# Reading a nanobody interface with ribosomal protein eS24

The target was small ribosomal subunit protein eS24 from Caldisphaera, or possibly one domain of it: MSKKINIDNDVYLEVLDEKENKLLERLEVYGIVHHELKSTPSRITLRKILSQAYSKDISQIFVKSIKTSYGQGISNVHIHIYNTPEFAKKYELKYIVDRNGGYTLEG

The starting binder was a nanobody (VHH) of 116 residues: EVQLVESGGGQVETGGSLRLSCQASGSISDIRFIAWFRQRPGKEREFVATIKWNGNPTTYGSSVKGRFTISRDNAKSTVYLQMNSLKPEDTAVYYCYAGIDDDFSWGQGTQVTVSS

Computed backbone of the complex, before any changes:
């Protein structure tokens, strides 16, 4: 089932596929961010919104990739949502954690 | 990498029908979903419909719901957009879009013109 998750006025994530990755104990989420006439949402903003939408701690959620279509306000997203914070620490790659601003929001 | 080729566009009268095709080739096993977008004159691209590569569910934009149907033929690696009850405001270039794990691909587009 597709989901629509609001991010801001006229900015939303449309979840188009979810796949359970049992080997890495996470949910793979694929979709499109619609942000016509606005900048691509930050990874941190997406993590906060997804934390509420999926009822998961922010330390369990990482944006693997977000790629914006040239001039279209349309971004392809791939998100990792781990089953527990412990699995995120065990399995998530350091460069992905770094791009996402760390496991938790500090500073 | 994935290549998308649209076909089936053309000119049709108001109330008519057209079926668009989007044929995928290349690394098609990487595709998560296929979507149709359209760009009306003077407007930005807008969402029309989407289908998961492995089947249901499907989602439609509000302006086309009930009139357009997206479907897939697995054997031909092709996604279709059946457009019924066409209106002049449906005139646009229709683009196929593939969502891949960490990337995307656009087709070149096919023109649909609905005359009064």
């Amino acid at each position: 089932m597709s989901k629509k998750i609001n991010i801001d006025n006229d900015v939303y994530l449309e979840v188009l596929d979810e796949k359970e990755n049992k080997l890495l104990e996470r949910l793979e989420v694929y979709g499109i961010v619609h942000h016509e006439l606005k900048s691509t949402p930050s990874r941190i903003t997406l993590r906060k919104i997804l934390s509420q939408a999926y009822s998961k701690d922010i330390s369990q959620i990482f944006v693997k990739s977000i790629k914006t279509s040239y001039g279209q306000g349309i971004s392809n997203v791939h998100i990792h949502i781990y089953n527990t914070p412990e699995f995120a620490k065990k399995y998530e790659l350091k460069y992905i954690v770094d791009r996402n601003g760390g496991y938790t929001l500090e500073g | 990498e994935v290549q998308l080729v649209e076909s089936g566009g053309g000119q049709v009268e108001t109330g008519g029908s057209l079926r668009l095709s989007c044929q995928a080739s290349g690394s098609i096993s990487d595709i998560r979903f296929i979507a149709w977008f359209r760009q009306r004159p003077g407007k930005e691209r807008e969402f029309v419909a989407t289908i998961k590569w492995n089947g249901n569910p499907t989602t439609y934009g509000s302006s086309v719901k009930g009139r357009f149907t997206i479907s897939r033929d697995n054997a031909k690696s092709t996604v279709y957009l059946q457009m019924n009850s066409l209106k002049p405001e449906d005139t646009a270039v229709y683009y196929c879009y593939a969502g891949i794990d960490d990337d995307f691909s656009w087709g070149q587009g096919t023109q649909v013109t609905v005359s009064s």

Residues are numbered sequentially along each chain, not by an antibody scheme. All structures and binding effects here are predictions, and they could be mistaken.

The site lay mostly on the target's strands. The target's Leu16, Tyr30, Ile32 and Ile74 offered a largely hydrophobic surface, accompanied by the acidic Asp17, the basic Lys64 and Lys67, and the polar Asn76 and His78. The nanobody met this surface with all three complementarity-determining regions (CDRs) and with framework residues such as Phe37, Arg45 and Trp106. Each mutant was compared with the parent sequence, meaning the best design up to that point.

## 1. Phe104Val

With Phe104Val in CDR3, the nanobody was predicted to bind more weakly. The phenylalanine had rested against the target's Lys67, Thr68, Ser69 and Asn76, whereas valine reached only Lys67. The binder shifted, gaining some contacts but losing others, including the hydrogen bond from its Arg45 to the target's Gln72. Valine was probably too short to replace the ring, and the change was dropped.

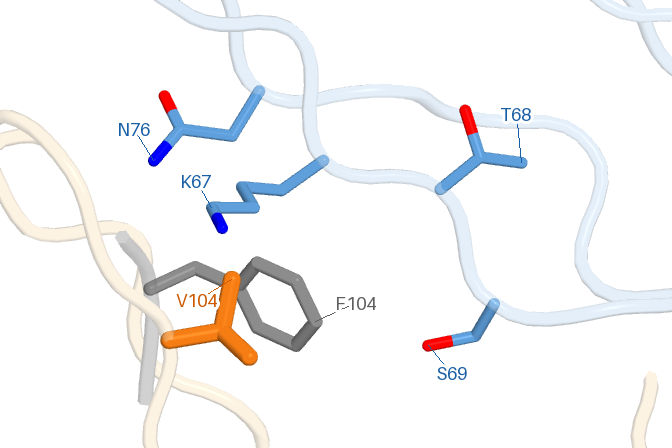
Phe104Val beside the target's Lys67, Thr68, Ser69 and Asn76, with the old side chain in gray, the new one in orange and target residues in blue. The close-ups each come from a single predicted structure, whose polar contacts are dashed; the description keeps to bonds found in a majority of the models.

## 2. Thr50Ser

Thr50Ser, in CDR2, had a positive predicted effect. Both side chains lay against the target's Leu16, so the contacts did not explain the gain. Serine keeps the hydroxyl but lacks threonine's methyl group, which may have eased the fit. This mutant became the parent sequence.

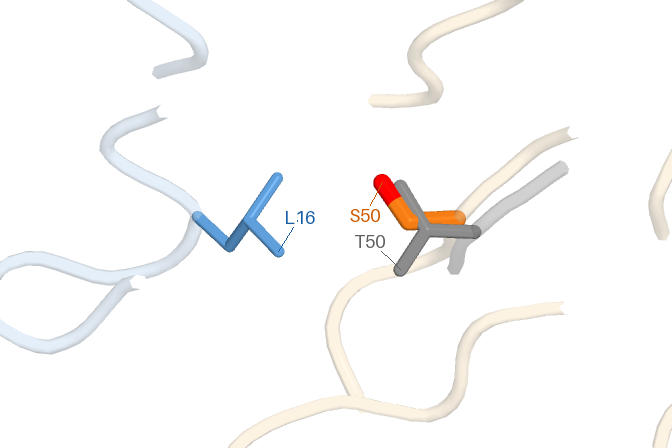
Thr50Ser next to the target's Leu16.

## 3. Arg32Leu and Thr59Tyr

Combining Arg32Leu in CDR1 with Thr59Tyr in CDR2 made the nanobody less likely to bind, by the model. Leucine still touched the target's Tyr30 and removed a positive charge near its Lys19, but gave up the salt bridge that arginine made with Asp17. Tyrosine lay against the target's Met1, Ser2 and Leu16 without keeping threonine's hydrogen bond to Ser2. Either polar loss could have mattered, and neither change was kept.

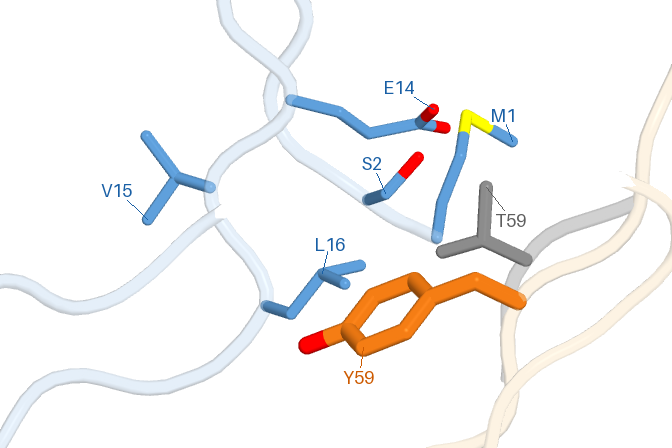
Thr59Tyr with the target's Met1, Ser2, Glu14, Val15 and Leu16.

## 4. Lys52Arg and Asp101Gly

The mutant carrying Lys52Arg in CDR2 and Asp101Gly in CDR3 was expected to be a stronger binder. Arginine preserved lysine's salt bridge to the target's Asp17 and added a hydrogen bond to the backbone of Leu16, as its broad guanidinium group readily allows. Asp101 had leaned on the target's Tyr30, while glycine only grazed that area and may have let the loop relax. The credit could not be divided, and both changes entered the parent sequence.

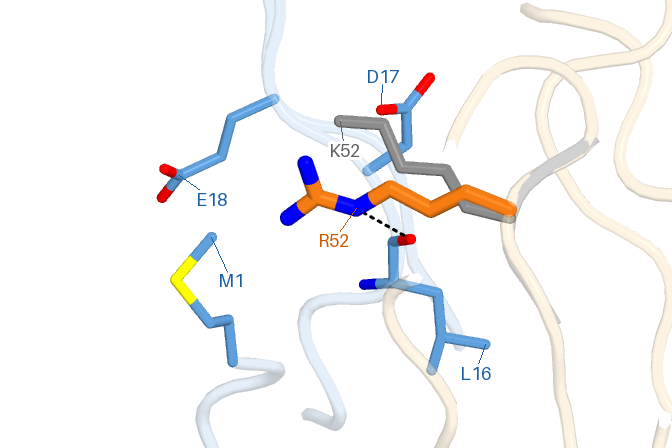
Lys52Arg near the target's Met1, Leu16, Asp17 and Glu18.

## 5. Tyr97His and Asp103Glu

Tyr97His and Asp103Glu, both in CDR3, together had a strongly negative predicted effect. Histidine kept the hydrogen bond to the target's Asn76 but lost tyrosine's contact with Ile32. Glutamate retained the salt bridge to the target's Lys67, although its extra length may have fitted less comfortably. The lost packing was the visible difference, but it could not be singled out as the cause. Both changes were discarded.

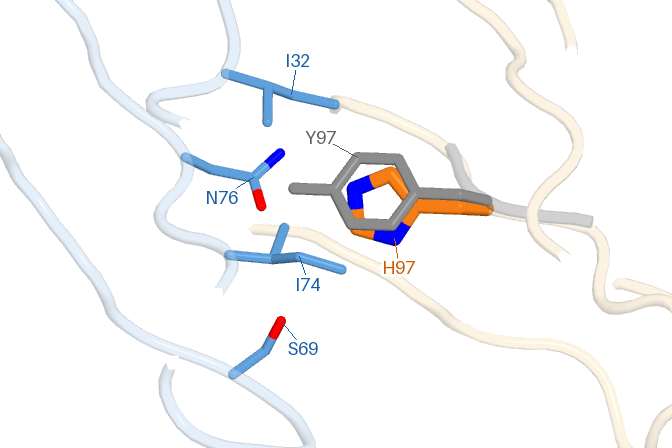
Tyr97His among the target's Ile32, Ser69, Ile74 and Asn76.

## 6. Arg32Val and Arg52Lys

Pairing Arg32Val with the reversion Arg52Lys gave a mutant predicted to bind more weakly. Valine touched the target's Asp17 and Tyr30 but could not form a salt bridge. Lysine still paired with Asp17 but lacked the hydrogen bond to the target's Leu16 backbone. The binder's Phe33 also lost contact with the target's Tyr30 and Gly31. Both mutants lacking Arg32 had thus fallen behind, though each carried another change. The parent sequence kept its arginines.

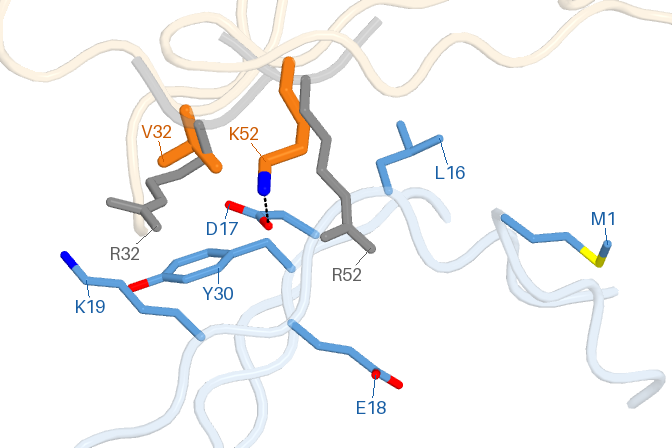
Arg32Val and Arg52Lys around the target's Leu16, Asp17, Lys19 and Tyr30.

## 7. Ile100Leu

Ile100Leu, in CDR3, left the nanobody more likely to bind, by the model. Isoleucine had made no lasting contact with the target, and leucine merely brushed its Asn76. Elsewhere, the framework's Phe47 came to rest on the target's Leu16. The benefit was probably indirect, perhaps because moving the side chain's branch away from the backbone let the loop settle differently. Leu100 was carried forward.

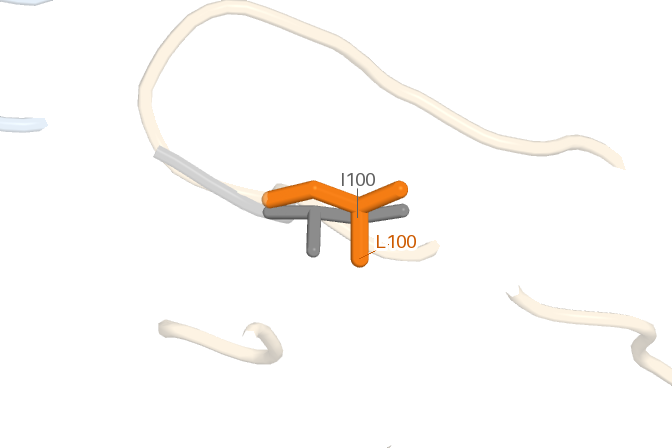
Ile100Leu, with no target residue near enough to be drawn.

## 8. Arg52Asp

The Arg52Asp mutant was expected to be a weaker binder. It lost both the salt bridge to the target's Asp17 and the hydrogen bond to the Leu16 backbone, and it put a negative charge beside Asp17. Replacing attraction with repulsion was the likely cause, so Arg52 stayed.

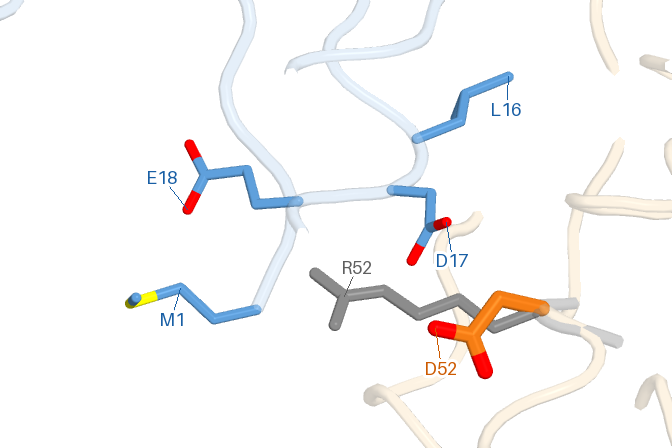
Arg52Asp facing the target's Leu16, Asp17 and Glu18.

## 9. Gly101Glu

Gly101Glu left predicted binding about the same. Where glycine had hardly met the target, glutamate lay against Tyr30 and His78, hydrogen bonding to Tyr30 through its side chain and to His78 through its backbone. Meanwhile, the binder's Thr59 lost its hydrogen bond to the target's Ser2. That loss, or the cost of stripping water from a carboxylate, may have offset the gains. The parent sequence retained glycine.

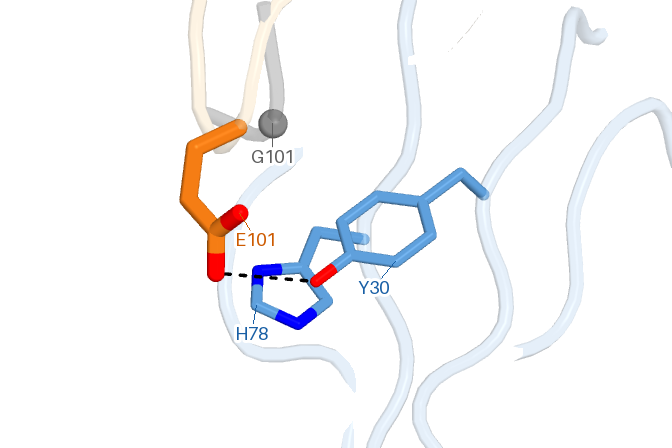
Gly101Glu beside the target's Tyr30 and His78.

## 10. Phe33Met

With Phe33Met in CDR1, the nanobody was predicted to bind much more weakly. The ring had covered the target's Leu16, Tyr30, Gly31 and Ile32, but methionine touched only Leu16. The binder's Ser50, Thr59 and Asp102 lost contacts too. Being hydrophobic was apparently not enough here: a broad, flat ring can lie over the space left by a glycine in a way that a thin, flexible chain cannot. The change was rejected.

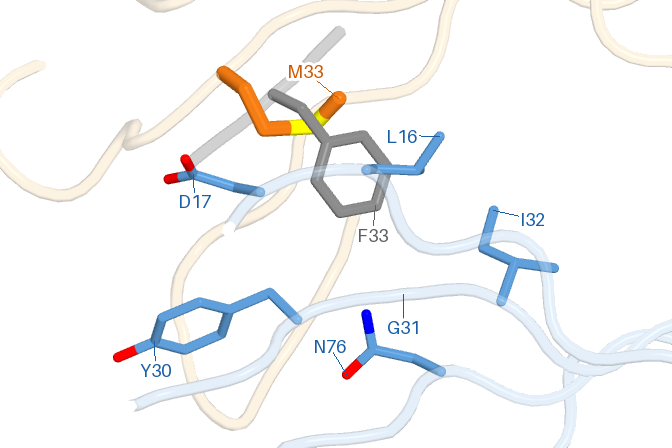
Phe33Met over the target's Leu16, Tyr30, Gly31 and Ile32.

## 11. Phe33Arg

Phe33Arg made the nanobody far less likely to bind, by the model. No reliable arrangement of the complex emerged, so the arginine's contacts could not be read. Presumably, losing the ring and bringing a charge to the target's hydrophobic Leu16 and Ile32 were both costly. Phe33 remained.

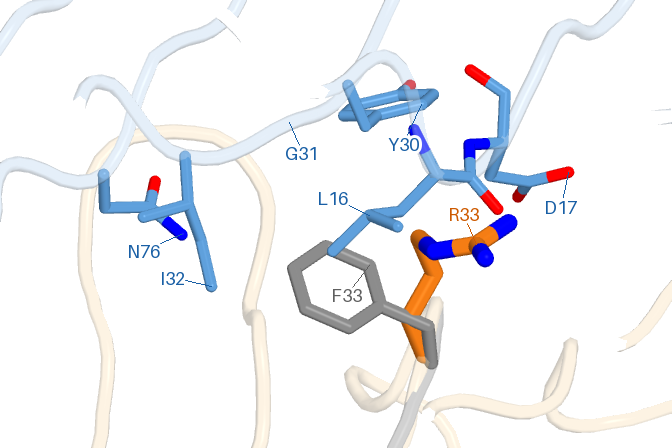
Phe33Arg, laid onto the parent sequence's pose, with the target's Leu16, Tyr30, Gly31 and Ile32.

## 12. Asn54Arg

For Asn54Arg in CDR2, the predicted effect was roughly neutral. Neither side chain engaged the target consistently, so the added charge seemed to have no partner. The parent sequence was left as it was.

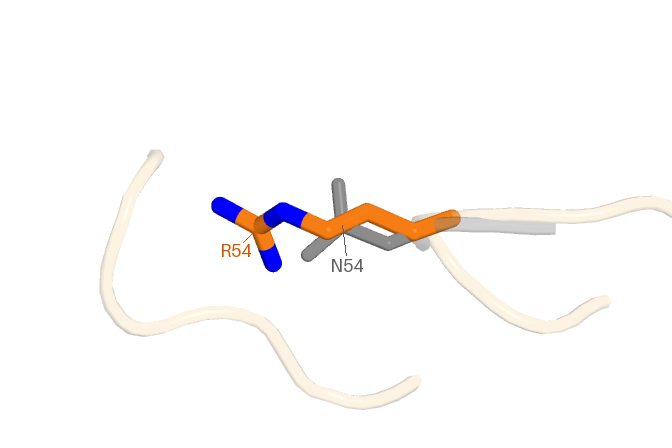
Asn54Arg, with no target residue within drawing range.

## 13. Phe104Val

Phe104Val, now made in the current parent sequence, was expected to give a weaker binder. This time valine touched only the target's Asn76, leaving Lys67, Thr68 and Ser69. The neighboring binder residue Asp103 also lost its packing against Lys67 and its backbone hydrogen bond to Asn76. The same result in two backgrounds suggested that the ring both covered this surface and steadied the binder on it. Phe104 was kept.

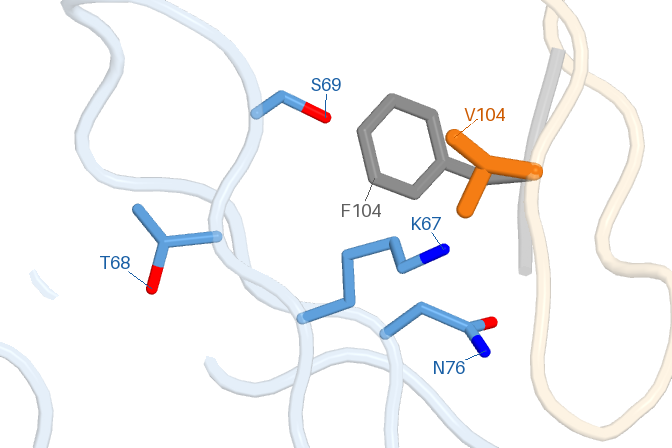
Phe104Val against the target's Lys67, Thr68, Ser69 and Asn76.

## 14. Asp102Glu

The predicted effect of Asp102Glu in CDR3 was negative. Glutamate preserved the salt bridge to the target's Lys64 and the hydrogen bond to His78, but the hydrogen bond from this residue's backbone to the target's Ser65 disappeared. Since the charge was unchanged, the extra methylene probably disturbed the geometry. The change was not adopted.

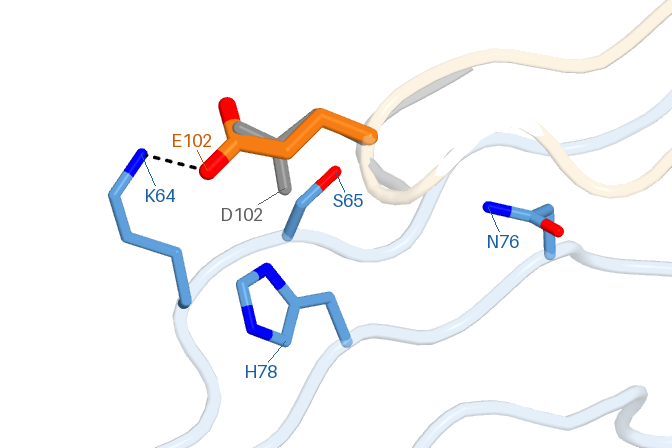
Asp102Glu among the target's Lys64, Ser65, Asn76 and His78.

## 15. Pro57Gly

The CDR2 mutant Pro57Gly was predicted to bind more tightly. Proline had only skimmed the target's Met1, and glycine made no persistent contact. Nearby, however, the binder's Thr59 gained contact with the target's Leu16. Removing proline's rigid ring may have freed the backbone to seat this neighbor better. Gly57 joined the parent sequence.

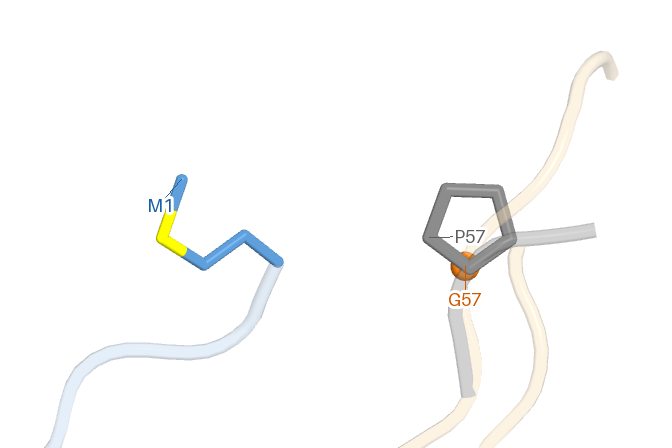
Pro57Gly near the target's Met1.

## 16. Tyr97His and Phe104Tyr

Together, Tyr97His and Phe104Tyr left the nanobody about as likely to bind as before, by the model. His97 again held the target's Asn76 but lost Ile32. Tyr104 kept the ring's contacts and added a hydrogen bond to the target's Thr68 backbone, while the binder's Arg45 and Gly101 lost hydrogen bonds. Tyr104 may have compensated for His97, or the large drop in mutant 5 may have owed more to Asp103Glu. Neither explanation was tested alone, and the parent sequence stood.

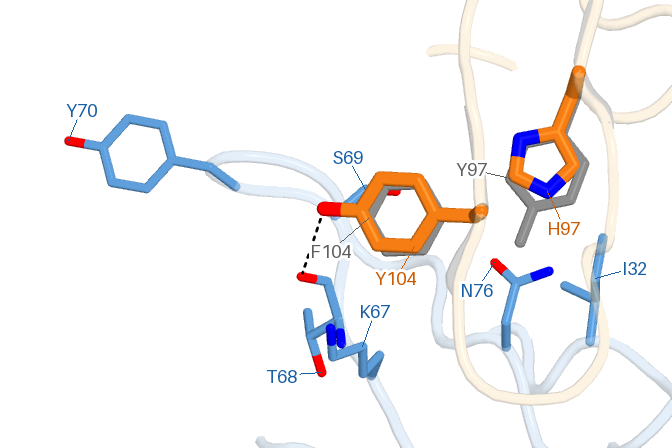
Tyr97His and Phe104Tyr with the target's Ile32, Lys67, Thr68, Ser69 and Asn76.

## The resulting design

The best design was mutant 15, which carried Thr50Ser, Lys52Arg, Pro57Gly, Ile100Leu and Asp101Gly: EVQLVESGGGQVETGGSLRLSCQASGSISDIRFIAWFRQRPGKEREFVASIRWNGNGTTYGSSVKGRFTISRDNAKSTVYLQMNSLKPEDTAVYYCYAGLGDDFSWGQGTQVTVSS

It was predicted to bind much more tightly than the starting nanobody, with a confidently modelled interface. In this complex, the binder's Arg52 still paired with the target's Asp17, but its hydrogen bond went to the backbone of Met1.

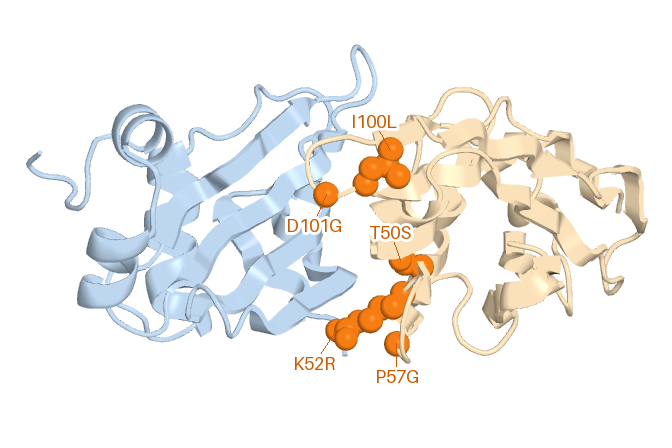
The whole final complex, with the target in pale blue, the binder in pale orange and side chains that differ from the start as orange spheres.

## What the predictions favored for this target

The predictions favored aromatic rings at binder position 33, over the target's Leu16, Tyr30, Gly31 and Ile32, and at 104, along Lys67 to Ser69 and Asn76. The binder's Tyr97 linked the target's Ile32 and Asn76, though its own contribution was unresolved. Framework residues Phe37, Phe47 and Trp106 extended the packing but were never varied.

Around these rings, the preferred designs matched charges. Arginines at binder positions 52 and, less certainly, 32 faced the target's Asp17, while aspartates at 102 and, less certainly, 103 met Lys64 and Lys67. Serine at 50, glycine at 57 and leucine at 100 seemed to help through fit or loop shape. Position 101 accepted glycine or glutamate, and 54 tolerated arginine.

The changes to avoid, by the model, were replacing the ring at 33 or 104 with a non-aromatic side chain, placing an acid at 52, and lengthening the acid at 102.